# Reading the interface between a minibinder and a thioredoxin family protein

Target, a thioredoxin family protein from Sulfuricurvum sp.: MFKYFVGLVCGVSLFAANIEVTSYDNVKKAIKNSSKYSVVVLGNDPCPFCKITMESVKKLDQKYNEKAQFFYINLDFNEEARSDYSVFATPNVLFFSADGKLLEQKIGGLNEIGFAKKIDSFGSK

Starting binder, 71 residues: DKKLRRKRRLMREFIRQMRRAMRENAKILRNMYKKIKKGEASLEDIDSELWEMGTSIMSVFMSFLEKFFKQ

The predicted pose of the binder on its target:
Amino acid sequence: MFKYFVGLVCGVSLFAANIEVTSYDNVKKAIKNSSKYSVVVLGNDPCPFCKITMESVKKLDQKYNEKAQFFYINLDFNEEARSDYSVFATPNVLFFSADGKLLEQKIGGLNEIGFAKKIDSFGSK
Amino acid sequence: DKKLRRKRRLMREFIRQMRRAMRENAKILRNMYKKIKKGEASLEDIDSELWEMGTSIMSVFMSFLEKFFKQ
């Protein structure tokens, strides 16, 4: 009974689009095991555009969690990701297909409209 | 000498990344121009694309400044 209440507290993100702060290893597993598109924000601290980009995801309609999962990786603690994607500037935004293929690596951030447009384009040609 | 070589390498990487950001932004501008010619561009879309282009350029510039003057 109380285990489900713990899950609900951890699931506050289920009522709005949410971005999970996690490790590169967890992101790789999540992308491999998912049938959704994946959006990965590569950032660090301090990084004002990283914060704005993360806040833009949180403003998205929660329906976008049906099409995509969202992750944030702090590159200061995940140097393998910095190396694998040759990150010079933050943020970078990565877009992965449902089968785990990198579709795009974007330099800079996106606002709420930019994310919605990108996600709405998934599955169209 | 070592510091000078490091700063020269940093400058080359900055230029490379800025050129990449500018190429990506050129694609955005071309697409925006096509939409405007067709009467299909909304102000909301234009604002969002300008924001996107601006953050790419500024992110590269700010990261360069941080790296160049940190030490």

The binder meets the target with two helices. Both gather around target F88, a loop residue, and reach target I107 on a strand. Helix 2 also covers target F49 and the G109 to N111 loop, and forms salt bridges with target K106 and K117.

All structures and outcomes here are computed, not measured, with each effect judged by comparing modelled interfaces. Mutations always refer to the binder, and each variant is built on and compared with the baseline, the best design so far.

## 1. L43E/K67L

On helix 2, L43 has no steady target contact, while K67 rests against target F88 and hydrogen bonds to its backbone. What does L43E/K67L do?

Prediction: The variant comes out behind. L67 keeps the packing but not the bond, and binder S48 loses its hydrogen bonds to target N111 and G114. That distant loosening may be the cost, though either mutation could cause it.

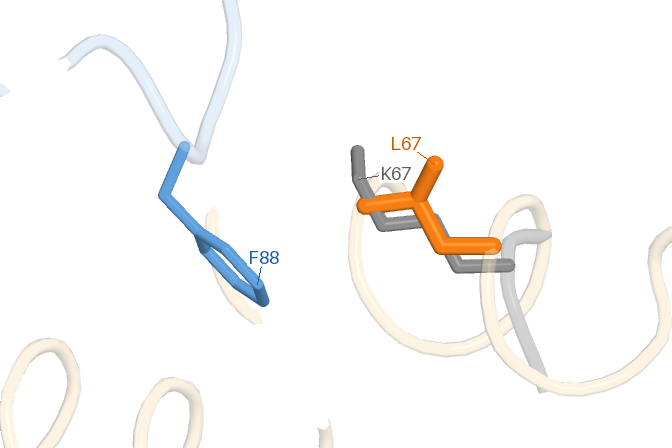
K67L beside target F88, with the old side chain gray, the new one orange and the target blue. Dashes in these pictures mark polar contacts in a single prediction; the text follows the consensus of the predictions, so the two can differ.

## 2. E24Q/V60D

E24 on helix 1 makes no lasting contact, and V60 on helix 2 lies against target F88 and A89. How does E24Q/V60D fare?

Prediction: It is a large predicted loss, and the binder can no longer be placed reliably. Burying aspartate's charge against a nonpolar patch is the likely problem.

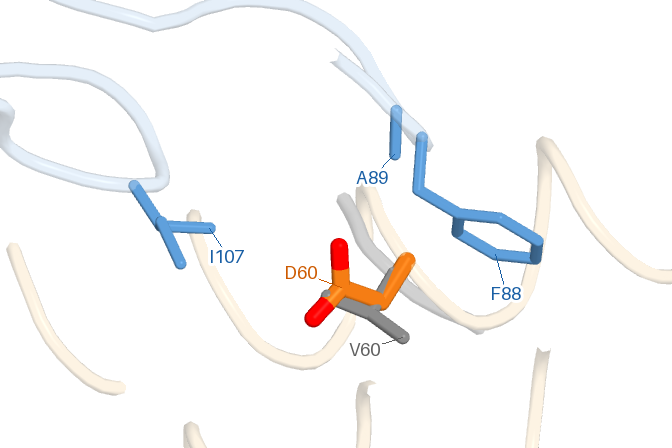
V60D with target F88, A89 and I107.

## 3. L10Y/R20M

On helix 1, L10 touches target F88, while R20 meets target I107 and hydrogen bonds to the Q105 backbone. What follows from L10Y/R20M?

Prediction: The result is about level. Y10 only grazes target F88, and M20 keeps the I107 contact without the bond, which suggests that bond is dispensable.

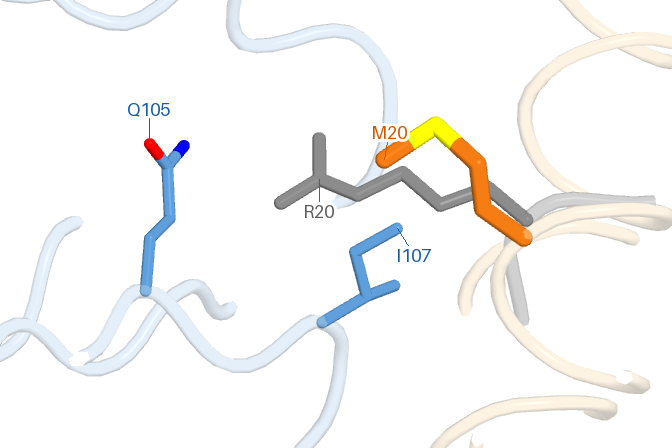
R20M with target Q105 and I107.

## 4. E13D/E44R

Binder E13 leans on target F88, and binder E44 on target I113. Does shortening one and reversing the other's charge with E13D/E44R matter?

Prediction: Little changes. Both replacements keep their contacts, which probably depend little on exact length or charge.

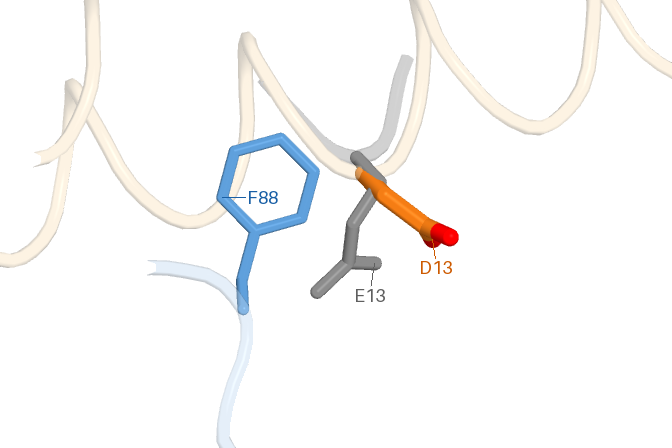
E13D with target F88.

## 5. Q17R/S56D

Q17 on helix 1 contacts target F88, and S56 on helix 2 contacts target I107. What happens when Q17R/S56D makes both charged?

Prediction: The pair is predicted to impair binding severely, leaving no trustworthy pose. Either charge may be hard to accommodate beside these hydrophobic residues.

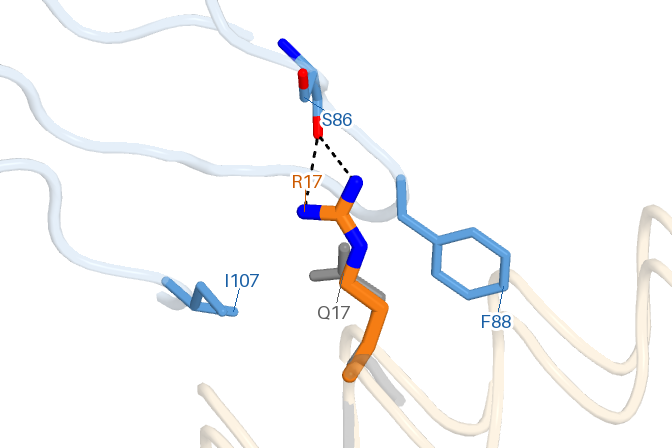
Q17R with target S86, F88 and I107.

## 6. Q17T/K34R

Binder Q17 touches target F88, whereas K34, further along helix 1, has no stable contact. What is the effect of Q17T/K34R?

Prediction: The variant comes out ahead and becomes the baseline, carrying both mutations forward. T17 still meets target F88, and binder E24 and S63 gain hydrogen bonds to the backbones of target I107 and T90, respectively. Compact threonine may let the helices settle better, but its effect is not isolated, and the S63 bond also forms in variants 1 and 3 without a gain.

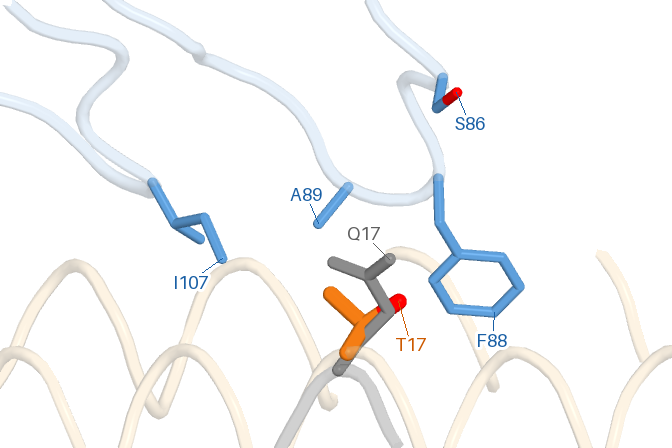
Q17T with target S86, F88, A89 and I107.

## 7. D45S/E52K

In the baseline, helix 2 pairs D45 with target K117 and E52 with target K106. How does D45S/E52K compare?

Prediction: It falls far behind. Both salt bridges give way to hydrogen bonds, and K52 brings positive charge to a target lysine. Lost charge complementarity is the probable cause.

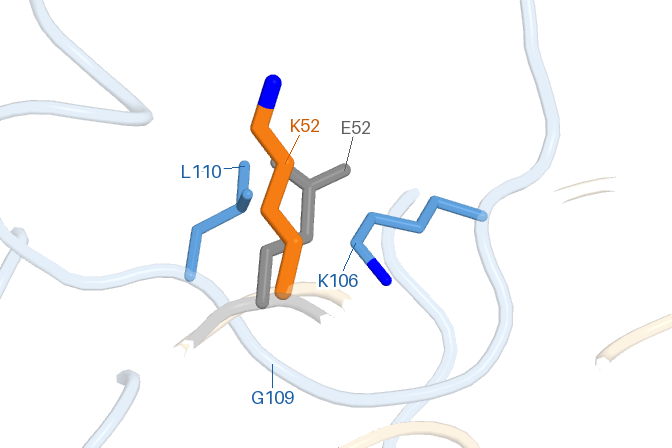
E52K with target K106, G109 and L110.

## 8. D45E/S59Y

Binder D45 pairs with target K117, and S59 on helix 2 hydrogen bonds to the target T90 backbone. What does enlarging both with D45E/S59Y do?

Prediction: A large loss results. E45 keeps its salt bridge, but Y59 trades the hydrogen bond for contact with target F49, and binder T55, V60 and M62 each lose a contact. Tyrosine probably wedges apart a closely fitted stretch.

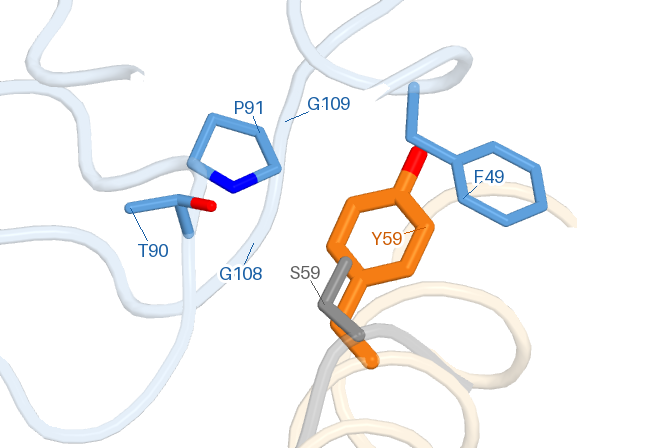
S59Y with target F49, T90, P91, G108 and G109.

## 9. A21V/E52D

A21 on helix 1 touches target I107, while binder E52 contacts target K106 and L110. Where does A21V/E52D land?

Prediction: It roughly ties the baseline. V21 stays on target I107, and D52 retains the salt bridge to target K106, suggesting that charge matters more than length there.

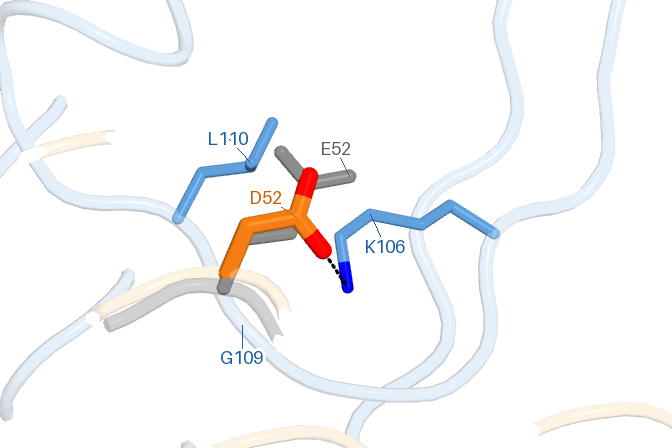
E52D with target K106, G109 and L110.

## 10. R20Q/A21V

Binder R20 and A21 both lie against target I107. What comes of R20Q/A21V?

Prediction: There is no clear change. Both replacements still reach target I107, now joined by binder T17, while binder E24 loses its hydrogen bond. Position 20 does not seem to need a charge.

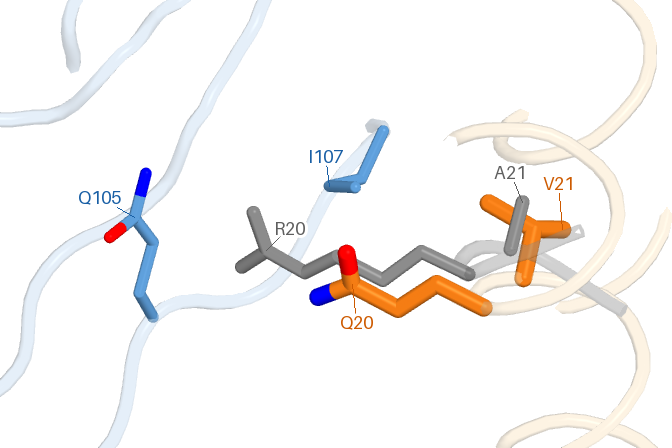
R20Q/A21V with target Q105 and I107.

## 11. E52R/F64M

On helix 2, E52 forms a salt bridge with target K106, and F64 sits against target F88. How does E52R/F64M perform?

Prediction: It comes out far behind. M64 still contacts target F88, but R52 puts like charge beside target K106. The parallel with E52K points to charge reversal, although losing the aromatic ring may contribute.

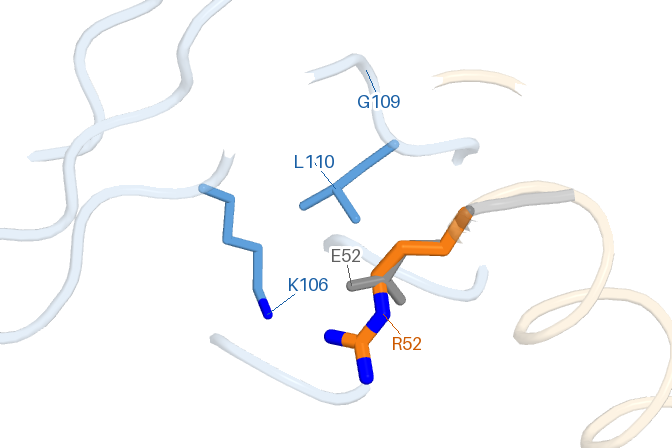
E52R with target K106, G109 and L110.

## 12. E44R/K67N

Binder E44 touches target I113, and binder K67 bonds to the target F88 backbone near positively charged target R82. What does E44R/K67N change?

Prediction: The design holds steady. R44 keeps its contact, N67 has no consistent one, and binder S63 picks up target F88. K67 appears expendable, perhaps because repulsion offsets its contacts, so its lost bond is a poor explanation for variant 1.

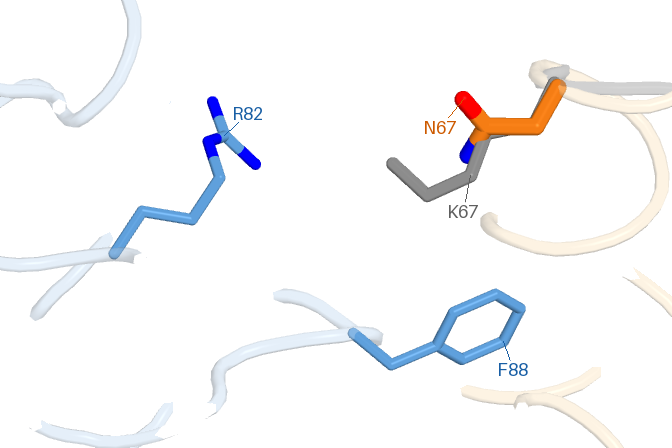
K67N with target R82 and F88.

## 13. F14N/E66Q

F14 on helix 1 presses against target F88, while E66 on helix 2 just brushes target N44 and P46. What is expected of F14N/E66Q?

Prediction: Binding is predicted to be greatly impaired. N14 still reaches target F88 and Q66 skims target P46, so the contacts alone do not explain it. Most plausibly, a small polar amide cannot replace ring against ring packing.

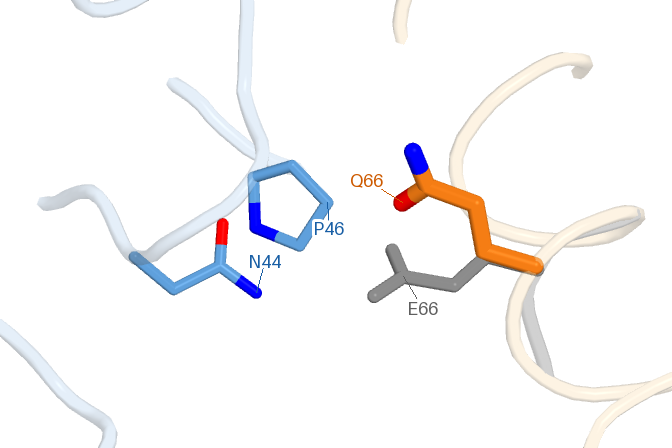
E66Q with target N44 and P46.

## 14. F14W/S48A

Binder F14 meets target F88. On helix 2, S48 touches target I113 and hydrogen bonds to target N111 and the G114 backbone. How does F14W/S48A turn out?

Prediction: This is a predicted loss. Both positions keep their packing, but alanine has no hydroxyl and both bonds vanish. That is a likely cost, though tryptophan's bulk may also matter.

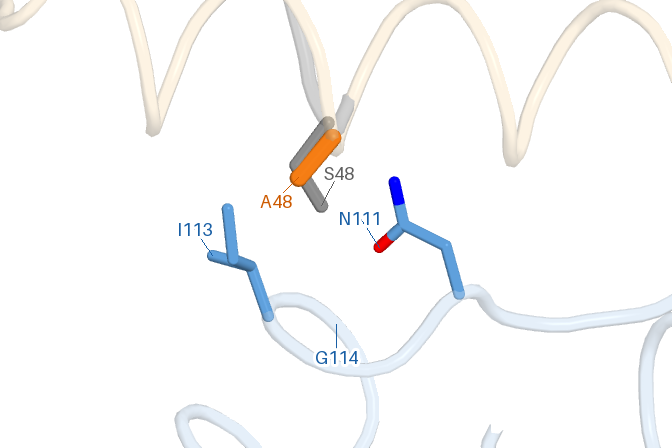
S48A with target N111, I113 and G114.

## 15. E13P/A21L

Within helix 1, E13 contacts target F88 and A21 contacts target I107. What results from E13P/A21L?

Prediction: The variant trails the baseline. Both contacts persist, yet binder E24, T55 and S59 lose their hydrogen bonds to the target backbone. Proline may distort the helix and shift the binder, with leucine possibly adding crowding.

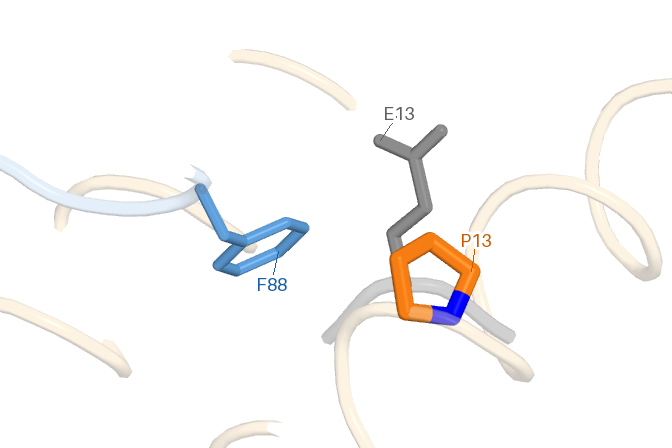
E13P with target F88.

## 16. A21M/E66Y

Binder A21 rests on target I107, and binder E66 has only glancing contact with target N44 and P46. Do the larger side chains of A21M/E66Y make a difference?

Prediction: The two designs are about even. Y66 settles against target P46, while M21 hardly reaches target I107. These changes may be minor or may cancel.

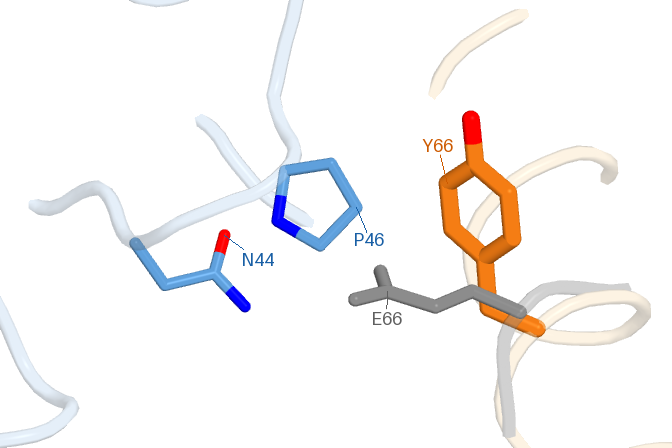
E66Y with target N44 and P46.

## 17. E24Q/E49D

Binder E24 touches target I107 and bonds to its backbone, while E49 on helix 2 pairs with target K117. What does E24Q/E49D bring?

Prediction: The pair is predicted to improve binding, and both mutations join the baseline. Q24 keeps the bond and now lies against target K106, while D49 preserves the salt bridge. A neutral amide may be easier to bury beside the strand, though neither mutation is tested alone. Finding E24Q in a gain also points to V60D as the trouble in variant 2.

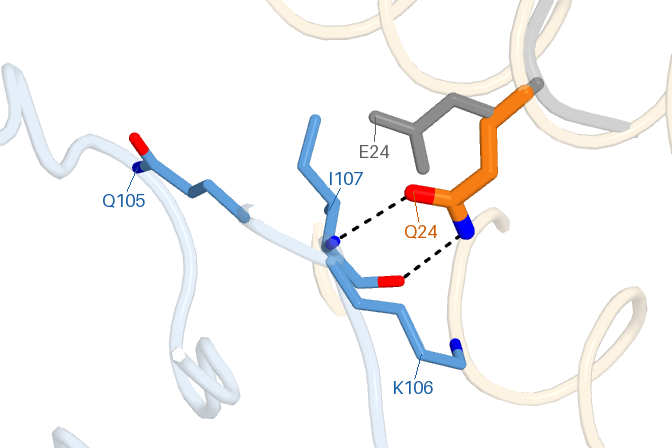
E24Q with target Q105, K106 and I107.

## 18. L10I/M62L

Binder L10 touches target F88, and M62 on helix 2 covers target P48 and F49. How do the hydrophobic swaps L10I/M62L compare?

Prediction: The outcome is essentially unchanged. I10 holds its contact, while L62 only brushes its two partners, implying some tolerance for looser packing there.

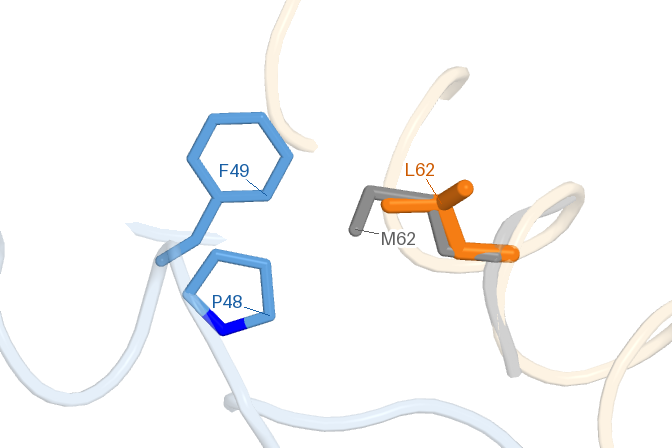
M62L with target P48 and F49.

## 19. S56A/M62L

In the baseline, binder S56 lightly contacts target I107 and G108, and binder M62 lies on target P48 and F49. What happens with S56A/M62L?

Prediction: Neither gain nor loss emerges. A56 keeps the light contacts, and L62 rests against target F49. The hydroxyl at position 56 seems unnecessary.

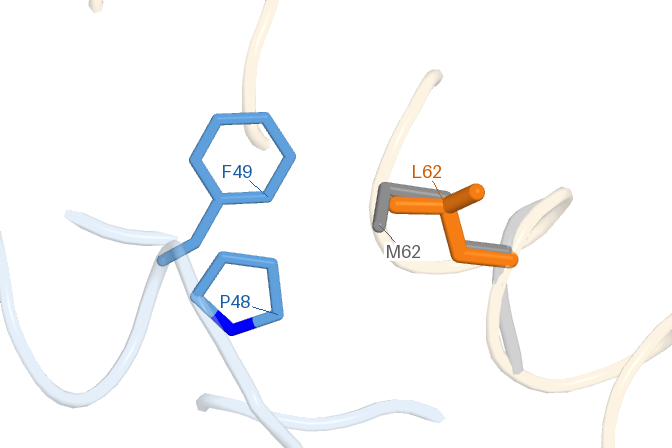
M62L with target P48 and F49.

## What the target wants from a binder

The best design is variant 17, which carries Q17T/E24Q/K34R/E49D. It comes out ahead of the start in the prediction, with a confidently modelled interface.

Final binder: DKKLRRKRRLMREFIRTMRRAMRQNAKILRNMYRKIKKGEASLEDIDSDLWEMGTSIMSVFMSFLEKFFKQ

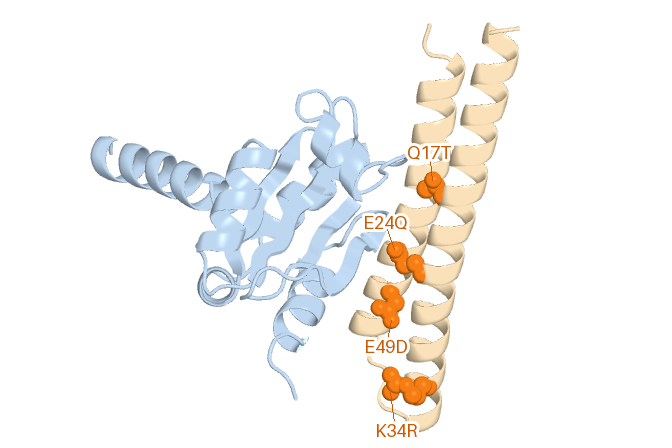
The final complex, with the target pale blue, the binder pale orange and side chains that differ from the start as orange spheres.

The predictions favor a hydrophobic surround for target F88 and A89, supplied by binder F14, V60 and F64, with compact T17 alongside. They also favor acids facing the target's lysines: glutamate or aspartate at binder position 52 for K106, and acids at 45 and 49 for K117.

Small hydroxyl side chains at binder positions 48, 55, 59 and 63 hydrogen bond to the target backbone, as does the amide of binder Q24. Binder W51 packs against target I52 and the G109 to N111 loop, and binder M58 against target F49, but positions 51, 55, 58 and 63 are never varied. Binder positions 10, 20, 44 and 62 tolerate the substitutions tried.

Because mutations come in pairs, individual blame is inferred. With that caution, the predictions disfavor positive charge at binder position 52, new charges at 17, 56 or 60, a bulky ring at 59, a small polar residue at 14, removal of the hydroxyl at 48, and proline within helix 1.